The target was cyanophage baseplate Pam3 plug gp18 domain-containing protein.

Target sequence: MREIPLRAIPNQRLAVTLDDANWLITVKTARNMMLCDIQRDDVMVIQGSRLIPNAPLIPYACLGSTGNFAVLTEQDELPWWEHFESTQTLIYWGNDDRSETHPAGD

Starting minibinder sequence: QELADFVKNTDKDDGGIVARSKSPEGKIRVALIFLVIDSNDEISFVPEIHELLDDGTYGPPEDKKEFKDYNEAYAWAKENV

Folding the sequences together gives this model.
Amino acid sequence: MREIPLRAIPNQRLAVTLDDANWLITVKTARNMMLCDIQRDDVMVIQGSRLIPNAPLIPYACLGSTGNFAVLTEQDELPWWEHFESTQTLIYWGNDDRSETHPAGD
Amino acid sequence: QELADFVKNTDKDDGGIVARSKSPEGKIRVALIFLVIDSNDEISFVPEIHELLDDGTYGPPEDKKEFKDYNEAYAWAKENV
């Protein structure tokens, strides 16, 4: 599991290499909500999806053998850019922790 | 200063919309400026023109351009929206 540093700004795009894949993550505002786009190796995986708190951002049906992302928040607060350098954290984990059917641990 | 201006525009311009226009047939376009951080941790500013959809989300980018200078990105956004 890795922390992906987000800035406390409303519209940003990050290129990061994770588990030998080149990810492009876009986080943007729309009205009072945050949306994301995620590309892996130049292929759009999700586009214009609402950032949800404390849950995998990529649906299982869209995943091959890749990892996933989540925005960790306090008390299931909705992700909001003002908190990205304080209480809200973007994380990544590898495919052995895949989350659609992810029970707690082994 | 450029980062502070970026944050101020978002706080005041309807969630990050730096410019908007309306076509004669009523299509609403918006410009967003992204802070882009590449794999070498180098930053750029990318204004993008999108249609504002009825649900408050955006259509695909209709135009965009990369700048190293925020003020140039902002001027482009205002000119091209």
């Amino acid at each position: 599991m890795r922390e992906i540093p987000l800035r406390a700004i409303p519209n940003q795009r990050l290129a990061v290499t994770l588990d030998d894949a080149n990810w492009l993550i876009t986080v943007k505002t729309a009205r009072n909500m945050m949306l994301c786009d995620i590309q892996r190796d130049d292929v759009m995986v999700i586009q214009g999806s609402r950032l949800i708190p404390n849950a995998p951002l990529i649906p299982y049906a869209c995943l091959g053998s890749t990892g996933n992302f989540a925005v960790l928040t306090e008390q299931d607060e909705l992700p909001w850019w003002e908190h990205f350098e304080s209480t809200q954290t973007l994380i990544y984990w590898g495919n052995d922790d895949r989350s659609e059917t992810h029970p707690a641990g082994d | 200063q450029e980062l502070a201006d970026f944050v101020k525009n978002t706080d005041k311009d309807d969630g990050g919309i730096v410019a908007r226009s309306k076509s004669p047939e009523g299509k609403i376009r918006v410009a967003l400026i992204f802070l882009v951080i590449d794999s070498n941790d180098e930053i750029s500013f990318v204004p993008e023109i999108h249609e504002l959809l009825d649900d408050g989300t955006y259509g695909p980018p209709e135009d965009k351009k990369e700048f190293k200078d925020y003020n140039e990105a902002y001027a482009w956004a205002k000119e091209n929206v």

All structures and outcomes described here were computed from predicted binding interfaces, not measured.

## Mutant 1: position 39

The first mutant carried phenylalanine in place of Ser39, a binder loop residue that only grazed target Ala15. Predicted affinity increased over the starting design. The ring lay against target Ala15, Val16 and Asn22, probably covering surface that serine was too short to reach. This mutant became the reference, the design on which further mutations were made and judged.

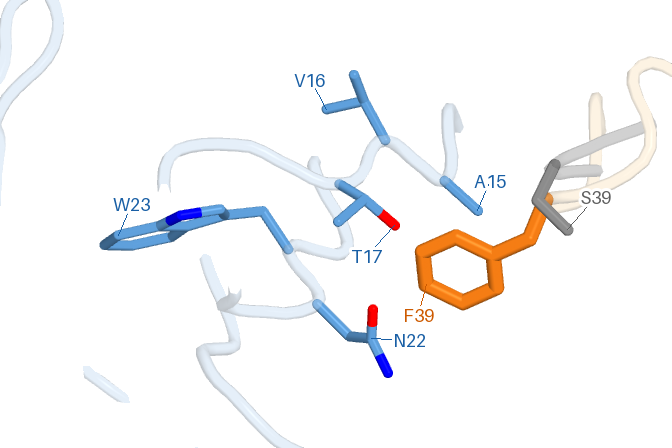
Phenylalanine (orange) in place of binder Ser39 (gray), with target Ala15, Val16, Thr17, Asn22 and Trp23 in blue. Here and below, any dashes link polar atoms that lie close in one sampled model; only those that persist from model to model count as bonds in the text.

## Mutant 2: positions 33 and 39

Phenylalanine in place of Ile33, a residue of the binder's second strand that brushed target Asn11, was combined with serine in place of Phe39, which covered target Ala15, Val16 and Asn22. The mutant was a poorer predicted binder than the reference and was dropped. Phe33 gained no contact and Ser39 hardly reached the target, so losing the ring's packing at position 39 probably contributed.

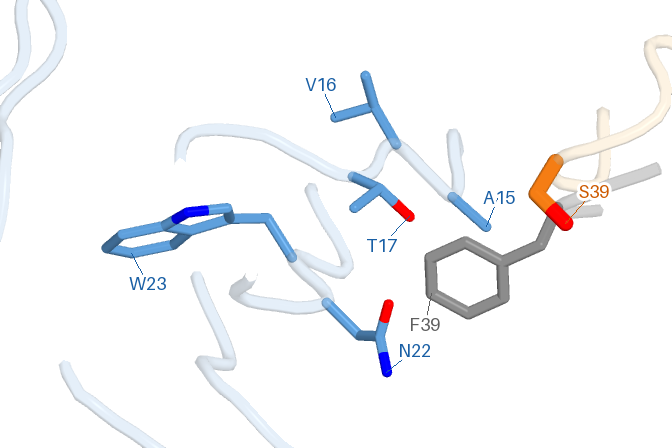
Serine in place of binder Phe39, beside target Ala15, Val16, Thr17, Asn22 and Trp23.

## Mutant 3: positions 32 and 55

The binder received phenylalanine in place of strand residue Leu32 and leucine in place of loop residue Asp55, which had marginal contact with target Asn11 and Arg31, respectively. The pair was computed to be unfavorable and was not kept. Neither new side chain engaged the target, and binder Tyr58 lost its hydrogen bond to the backbone of target Thr29, suggesting an indirect disturbance of that loop.

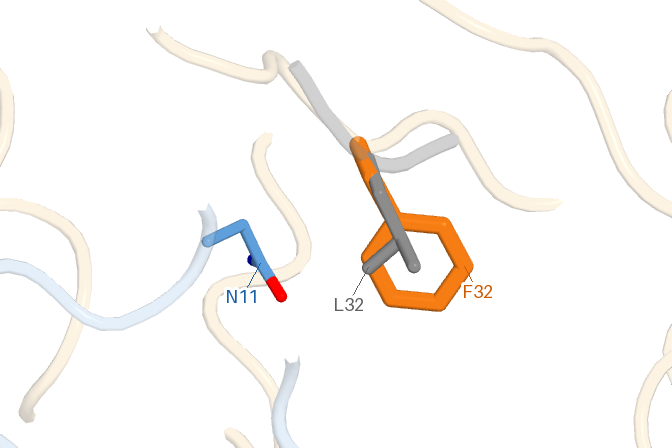
Phenylalanine in place of binder Leu32, with target Asn11.

## Mutant 4: positions 35 and 39

Serine went in place of binder Leu35, a strand residue resting against target Arg7 and Ile9, and glutamate in place of Phe39, which met target Ala15, Val16 and Asn22. Predicted affinity was about the same, and the reference stood. Ser35 lost the packing but kept the backbone hydrogen bonds to target Asn11 and Arg13. New hydrogen bonds, from Glu39 to target Thr17 and from the binder's Gly16 backbone to target Asn11, may have offset the lost nonpolar contact.

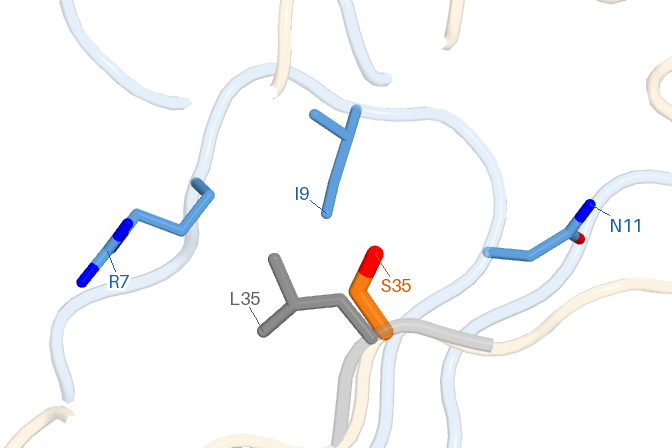
Serine in place of binder Leu35, with target Arg7, Ile9 and Asn11.

## Mutant 5: positions 15 and 38

This binder had glutamine in place of Gly15, whose loop backbone hydrogen-bonded to target Asn11 and Thr29, and phenylalanine in place of Asp38, a strand residue skirting target Ala15. It was inferior by the score and was set aside. Gln15 leaned on target Arg31 and kept only the Thr29 bond, while Phe38 added no contact. The loop may need glycine's flexibility, although neither mutation was isolated.

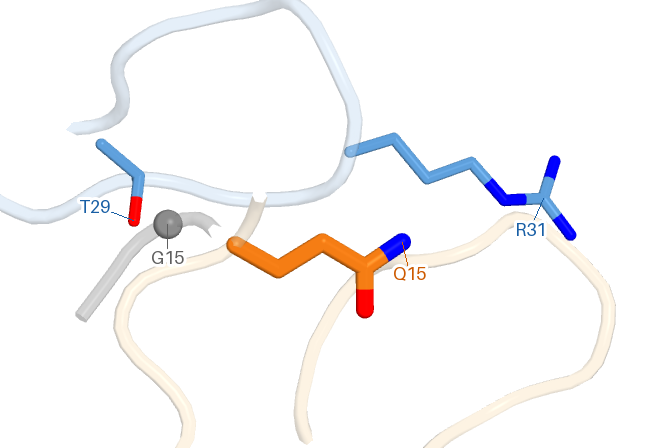
Glutamine in place of binder Gly15, with target Thr29 and Arg31.

## Mutant 6: positions 7 and 37

Lysine in place of Val7, a binder helix residue lightly touching target Ile9, accompanied methionine in place of Ile37, a strand residue lying against target Leu14. The combination was computed to be neutral and was not adopted. Lys7 settled against Ile9, whereas Met37 lost the Leu14 contact but retained backbone bonds to target Arg13 and Ala15. Gain and loss may have cancelled.

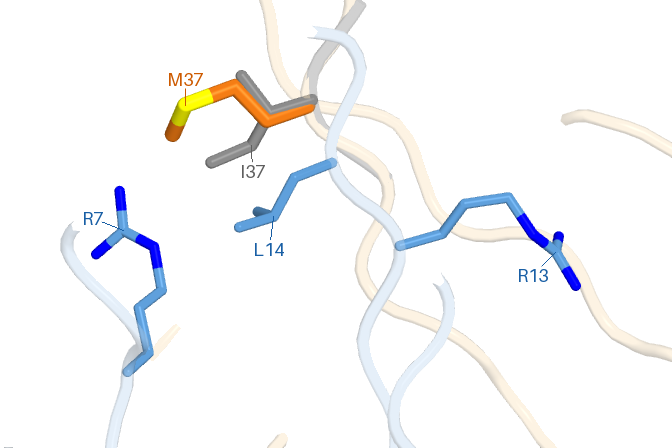
Methionine in place of binder Ile37, with target Arg7, Arg13 and Leu14.

## Mutant 7: position 40

Aspartate was introduced in place of Asn40, a binder loop residue with no consistent target contact. Predicted affinity was essentially unchanged, and the reference was retained. Asp40 also stayed clear of the target, so the added charge presumably had little to act on.

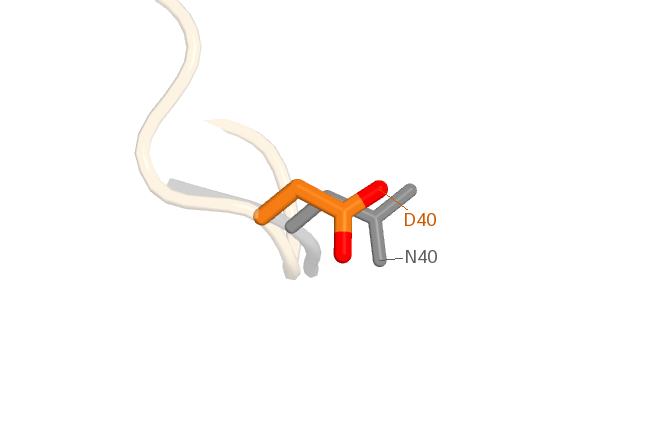
Aspartate in place of binder Asn40, with no target residue near enough to be drawn.

## Mutant 8: positions 15 and 48

Glutamine in place of binder Gly15 was now paired with valine in place of Glu48, on the third strand. The glycine had bonded to target Asn11 and Thr29, and the glutamate had formed a salt bridge with target Arg13. The mutations were predicted to destabilize the complex and were discarded.

Gln15 kept both backbone bonds this time and added packing and a hydrogen bond at target Arg31. However, the salt bridge disappeared, and binder Tyr58 lost its hold on target Thr29 and Ala30. These losses plausibly outweighed the gains.

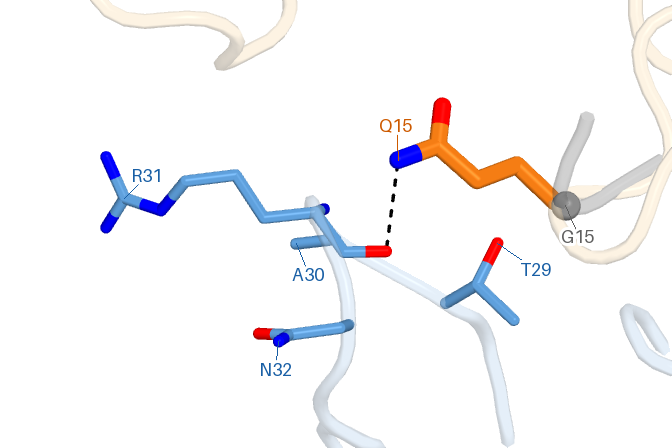
Glutamine in place of binder Gly15, with target Thr29, Ala30, Arg31 and Asn32.

## Mutant 9: positions 34 and 55

Glutamine was put in place of both Phe34 and Asp55 of the binder. Phe34, on the second strand, spanned target Asn11, Gln12, Thr26 and Lys28, while Asp55 just reached target Arg31. Predicted affinity decreased sharply, and neither mutation was kept.

Gln34 still met Asn11 and hydrogen-bonded to the Gln12 backbone but lost the remaining packing, and Gln55 had no lasting contact. Removal of the ring was the likelier cause, since an aromatic face can cover the carbon-rich parts of polar side chains, but it was not tested alone.

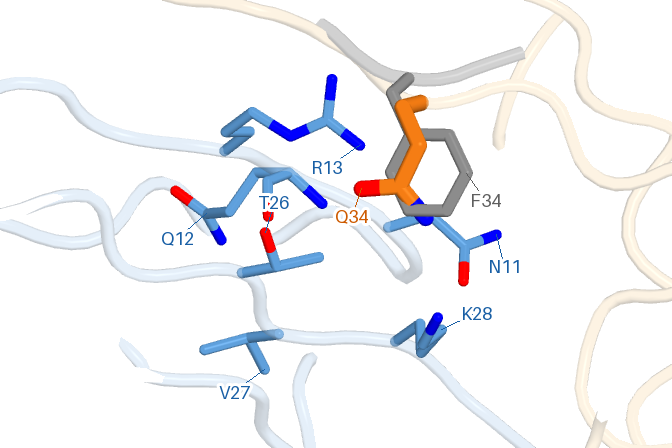
Glutamine in place of binder Phe34, with target Asn11, Gln12, Arg13, Thr26, Val27 and Lys28.

## Mutant 10: positions 6 and 16

The binder took valine in place of Phe6, a helix residue contacting target Ile9, and alanine in place of Gly16, a loop residue at the fringe of target Asn11. The mutant was superior by the score and became the reference. Both new side chains rested on target Pro10. Small nonpolar groups may fit well around the proline ring, though their separate contributions were unresolved.

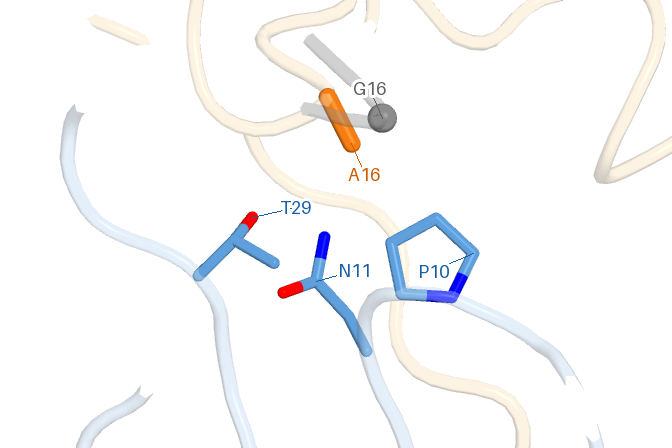
Alanine in place of binder Gly16, with target Pro10, Asn11 and Thr29.

## Mutant 11: positions 3 and 32

Phenylalanine went in place of both binder Leu3, which met target Ile9 from the helix, and Leu32, which scarcely reached target Asn11. The result was a much poorer predicted binder and was dropped. Phe3 contacted target Arg7 instead of Ile9, and Phe32 remained peripheral. Binder Thr57 parted from target Leu35, and binder Tyr58 lost its bond to target Thr29. Both Phe32 mutants lost that bond, suggesting that bulk there unsettled the loop.

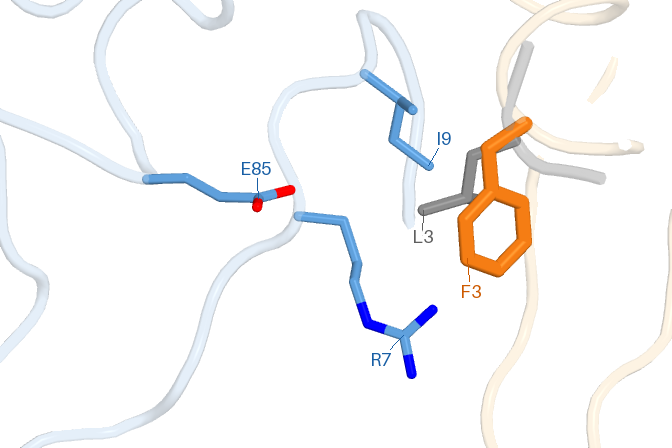
Phenylalanine in place of binder Leu3, with target Arg7, Ile9 and Glu85.

## Mutant 12: position 33

Phenylalanine in place of binder Ile33, which had only glancing contact with target Asn11, was tested alone. It was computed to be unfavorable, leaving the reference as it was. The ring made no firmer contact, and binder Thr57 lost its packing against target Leu35. In this background, the extra bulk may have shifted the binder without adding to the interface.

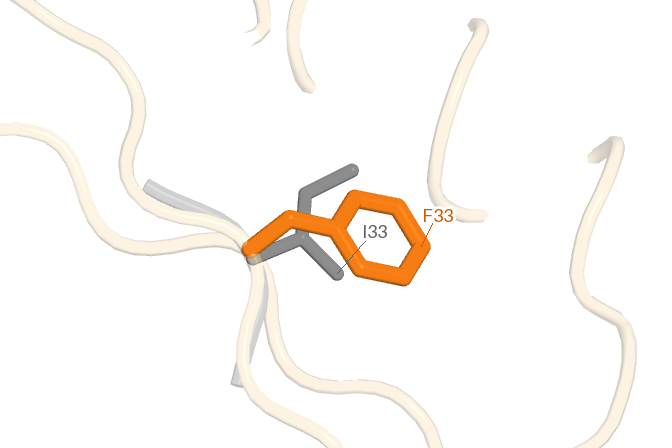
Phenylalanine in place of binder Ile33, with no target residue close enough to be shown.

## Mutant 13: position 37

This mutant had glutamate in place of binder Ile37, which lay against target Arg7 and Leu14. It was comparable to the reference by the score and was not carried forward. Glu37 traded that packing for a salt bridge with Arg7, apparently an even exchange. Like methionine, it preserved the backbone bonds to target Arg13 and Ala15, which may matter more here than the side chain.

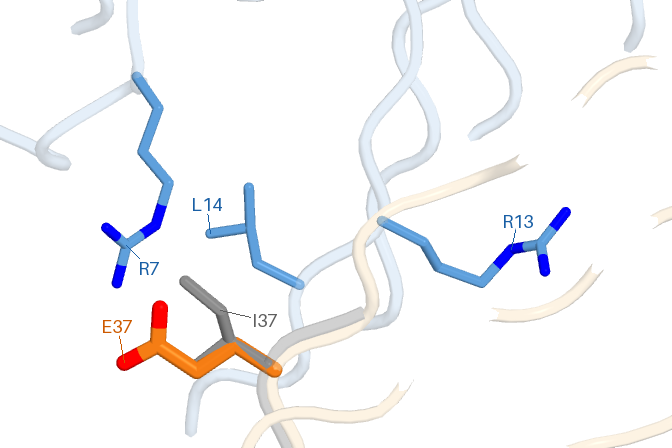
Glutamate in place of binder Ile37, with target Arg7, Arg13 and Leu14.

## Mutant 14: position 48

Tyrosine was tried in place of binder Glu48, the salt-bridge partner of target Arg13. Predicted affinity decreased, so glutamate stayed. Tyr48 hydrogen-bonded to Arg13, but binder Leu35 and Ile37 lost contact with target Arg7. Together with the earlier valine, this suggested that the arginine was better matched by a negative charge than by a neutral group.

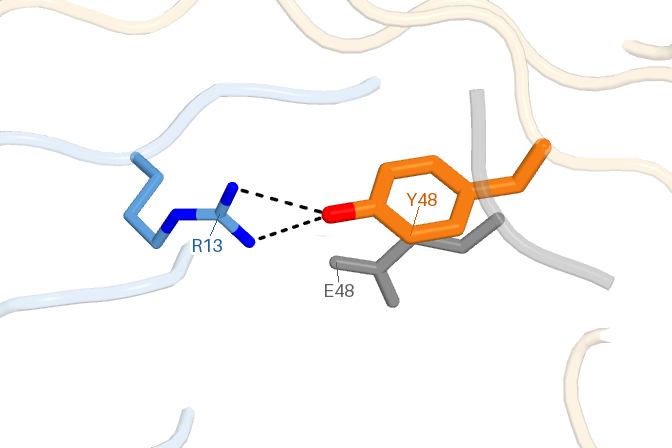
Tyrosine in place of binder Glu48, with target Arg13.

## Mutant 15: positions 10 and 33

Phenylalanine was placed at two binder sites: in place of Thr10, a loop residue that skimmed target Pro10 and Trp81, and of Ile33, which brushed target Asn11. The pair was predicted to stabilize the complex, and this mutant became the reference.

Phe10 lay against target Ile9, and the Phe33 backbone hydrogen-bonded to Asn11. Nearby contacts rearranged: binder Val7 met target Arg7 and Ile9, binder Lys12 met Pro10, and binder Leu3 left Ile9. Because Phe33 alone had been unfavorable in the same background, the gain appeared to require Phe10, perhaps through fuller hydrophobic coverage of Ile9.

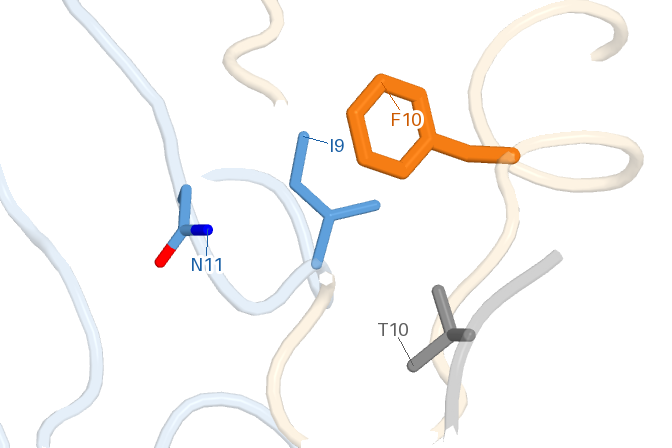
Phenylalanine in place of binder Thr10, with target Ile9 and Asn11 and the previous binder overlaid on the new pose.

## Mutant 16: positions 37 and 38

Two conservative mutations were made in the binder's second strand: valine in place of Ile37, which contacted target Leu14, and glutamate in place of Asp38, which grazed target Ala15. They were computed to be strongly unfavorable and were not retained. Both positions kept their contacts, including the backbone bonds at position 37, so local interactions did not explain the result. Farther away, binder Phe10 moved from target Ile9 to Pro10 and binder Val7 left target Arg7, possibly reflecting a changed fit.

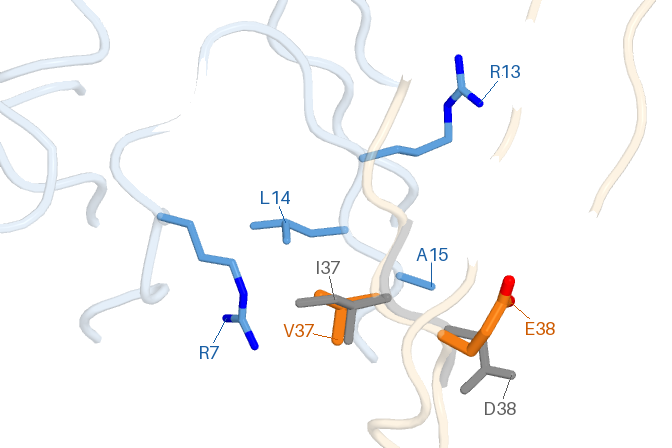
Valine and glutamate in place of binder Ile37 and Asp38, with target Arg7, Arg13, Leu14 and Ala15.

## Mutant 17: positions 38 and 58

Glycine in place of binder Asp38, at the margin of target Ala15, was combined with leucine in place of Tyr58, a loop residue that hydrogen-bonded to the backbone of target Thr29 and covered target Ala30. The mutant was inferior by the score and was set aside. Leu58, lacking the ring and hydroxyl, made neither interaction, while Gly38 remained marginal. Losing the tyrosine was a plausible cause, although glycine may also have loosened the strand.

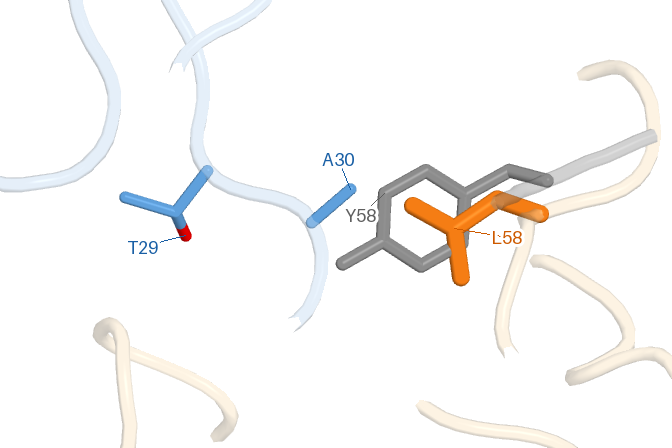
Leucine in place of binder Tyr58, with target Thr29 and Ala30.

## Final design and target preferences

Mutant 15 was the best design overall and a far better predicted binder than the start. It carried valine in place of Phe6, alanine in place of Gly16, and phenylalanine in place of Thr10, Ile33 and Ser39.

Final sequence: QELADVVKNFDKDDGAIVARSKSPEGKIRVALFFLVIDFNDEISFVPEIHELLDDGTYGPPEDKKEFKDYNEAYAWAKENV

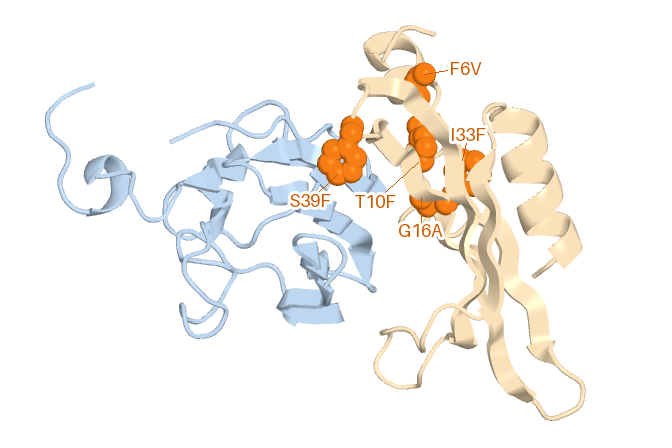
The final complex, with the target in pale blue, the binder in pale orange and side chains that differ from the start as orange spheres.

The predictions favored a binder whose second strand paired with the target, through backbone hydrogen bonds from positions 35 and 37 to target Asn11, Arg13 and Ala15. Leucine and isoleucine served there, with some alternatives tolerated. Around this pairing, the preferred binder had an aromatic ring at position 34 over target Asn11, Gln12, Thr26 and Lys28, an acidic residue at 48 facing target Arg13, and tyrosine at 58 against target Thr29 and Ala30. Position 39 benefited from enough length to reach the target, as phenylalanine and possibly glutamate provided. Target Ile9 and Pro10 were best matched by nonpolar binder residues, with phenylalanine at 10 and small side chains at 6 and 16 together.

The predictions argued against removing the charge at binder position 48 and against phenylalanine at 33 without its partner at 10. Less certainly, because they were tested only in pairs, they also disfavored glutamine at 15, phenylalanine at 3 or 32, valine at 37, replacement of Asp38 or Asp55, and loss of the rings at 34 and 58.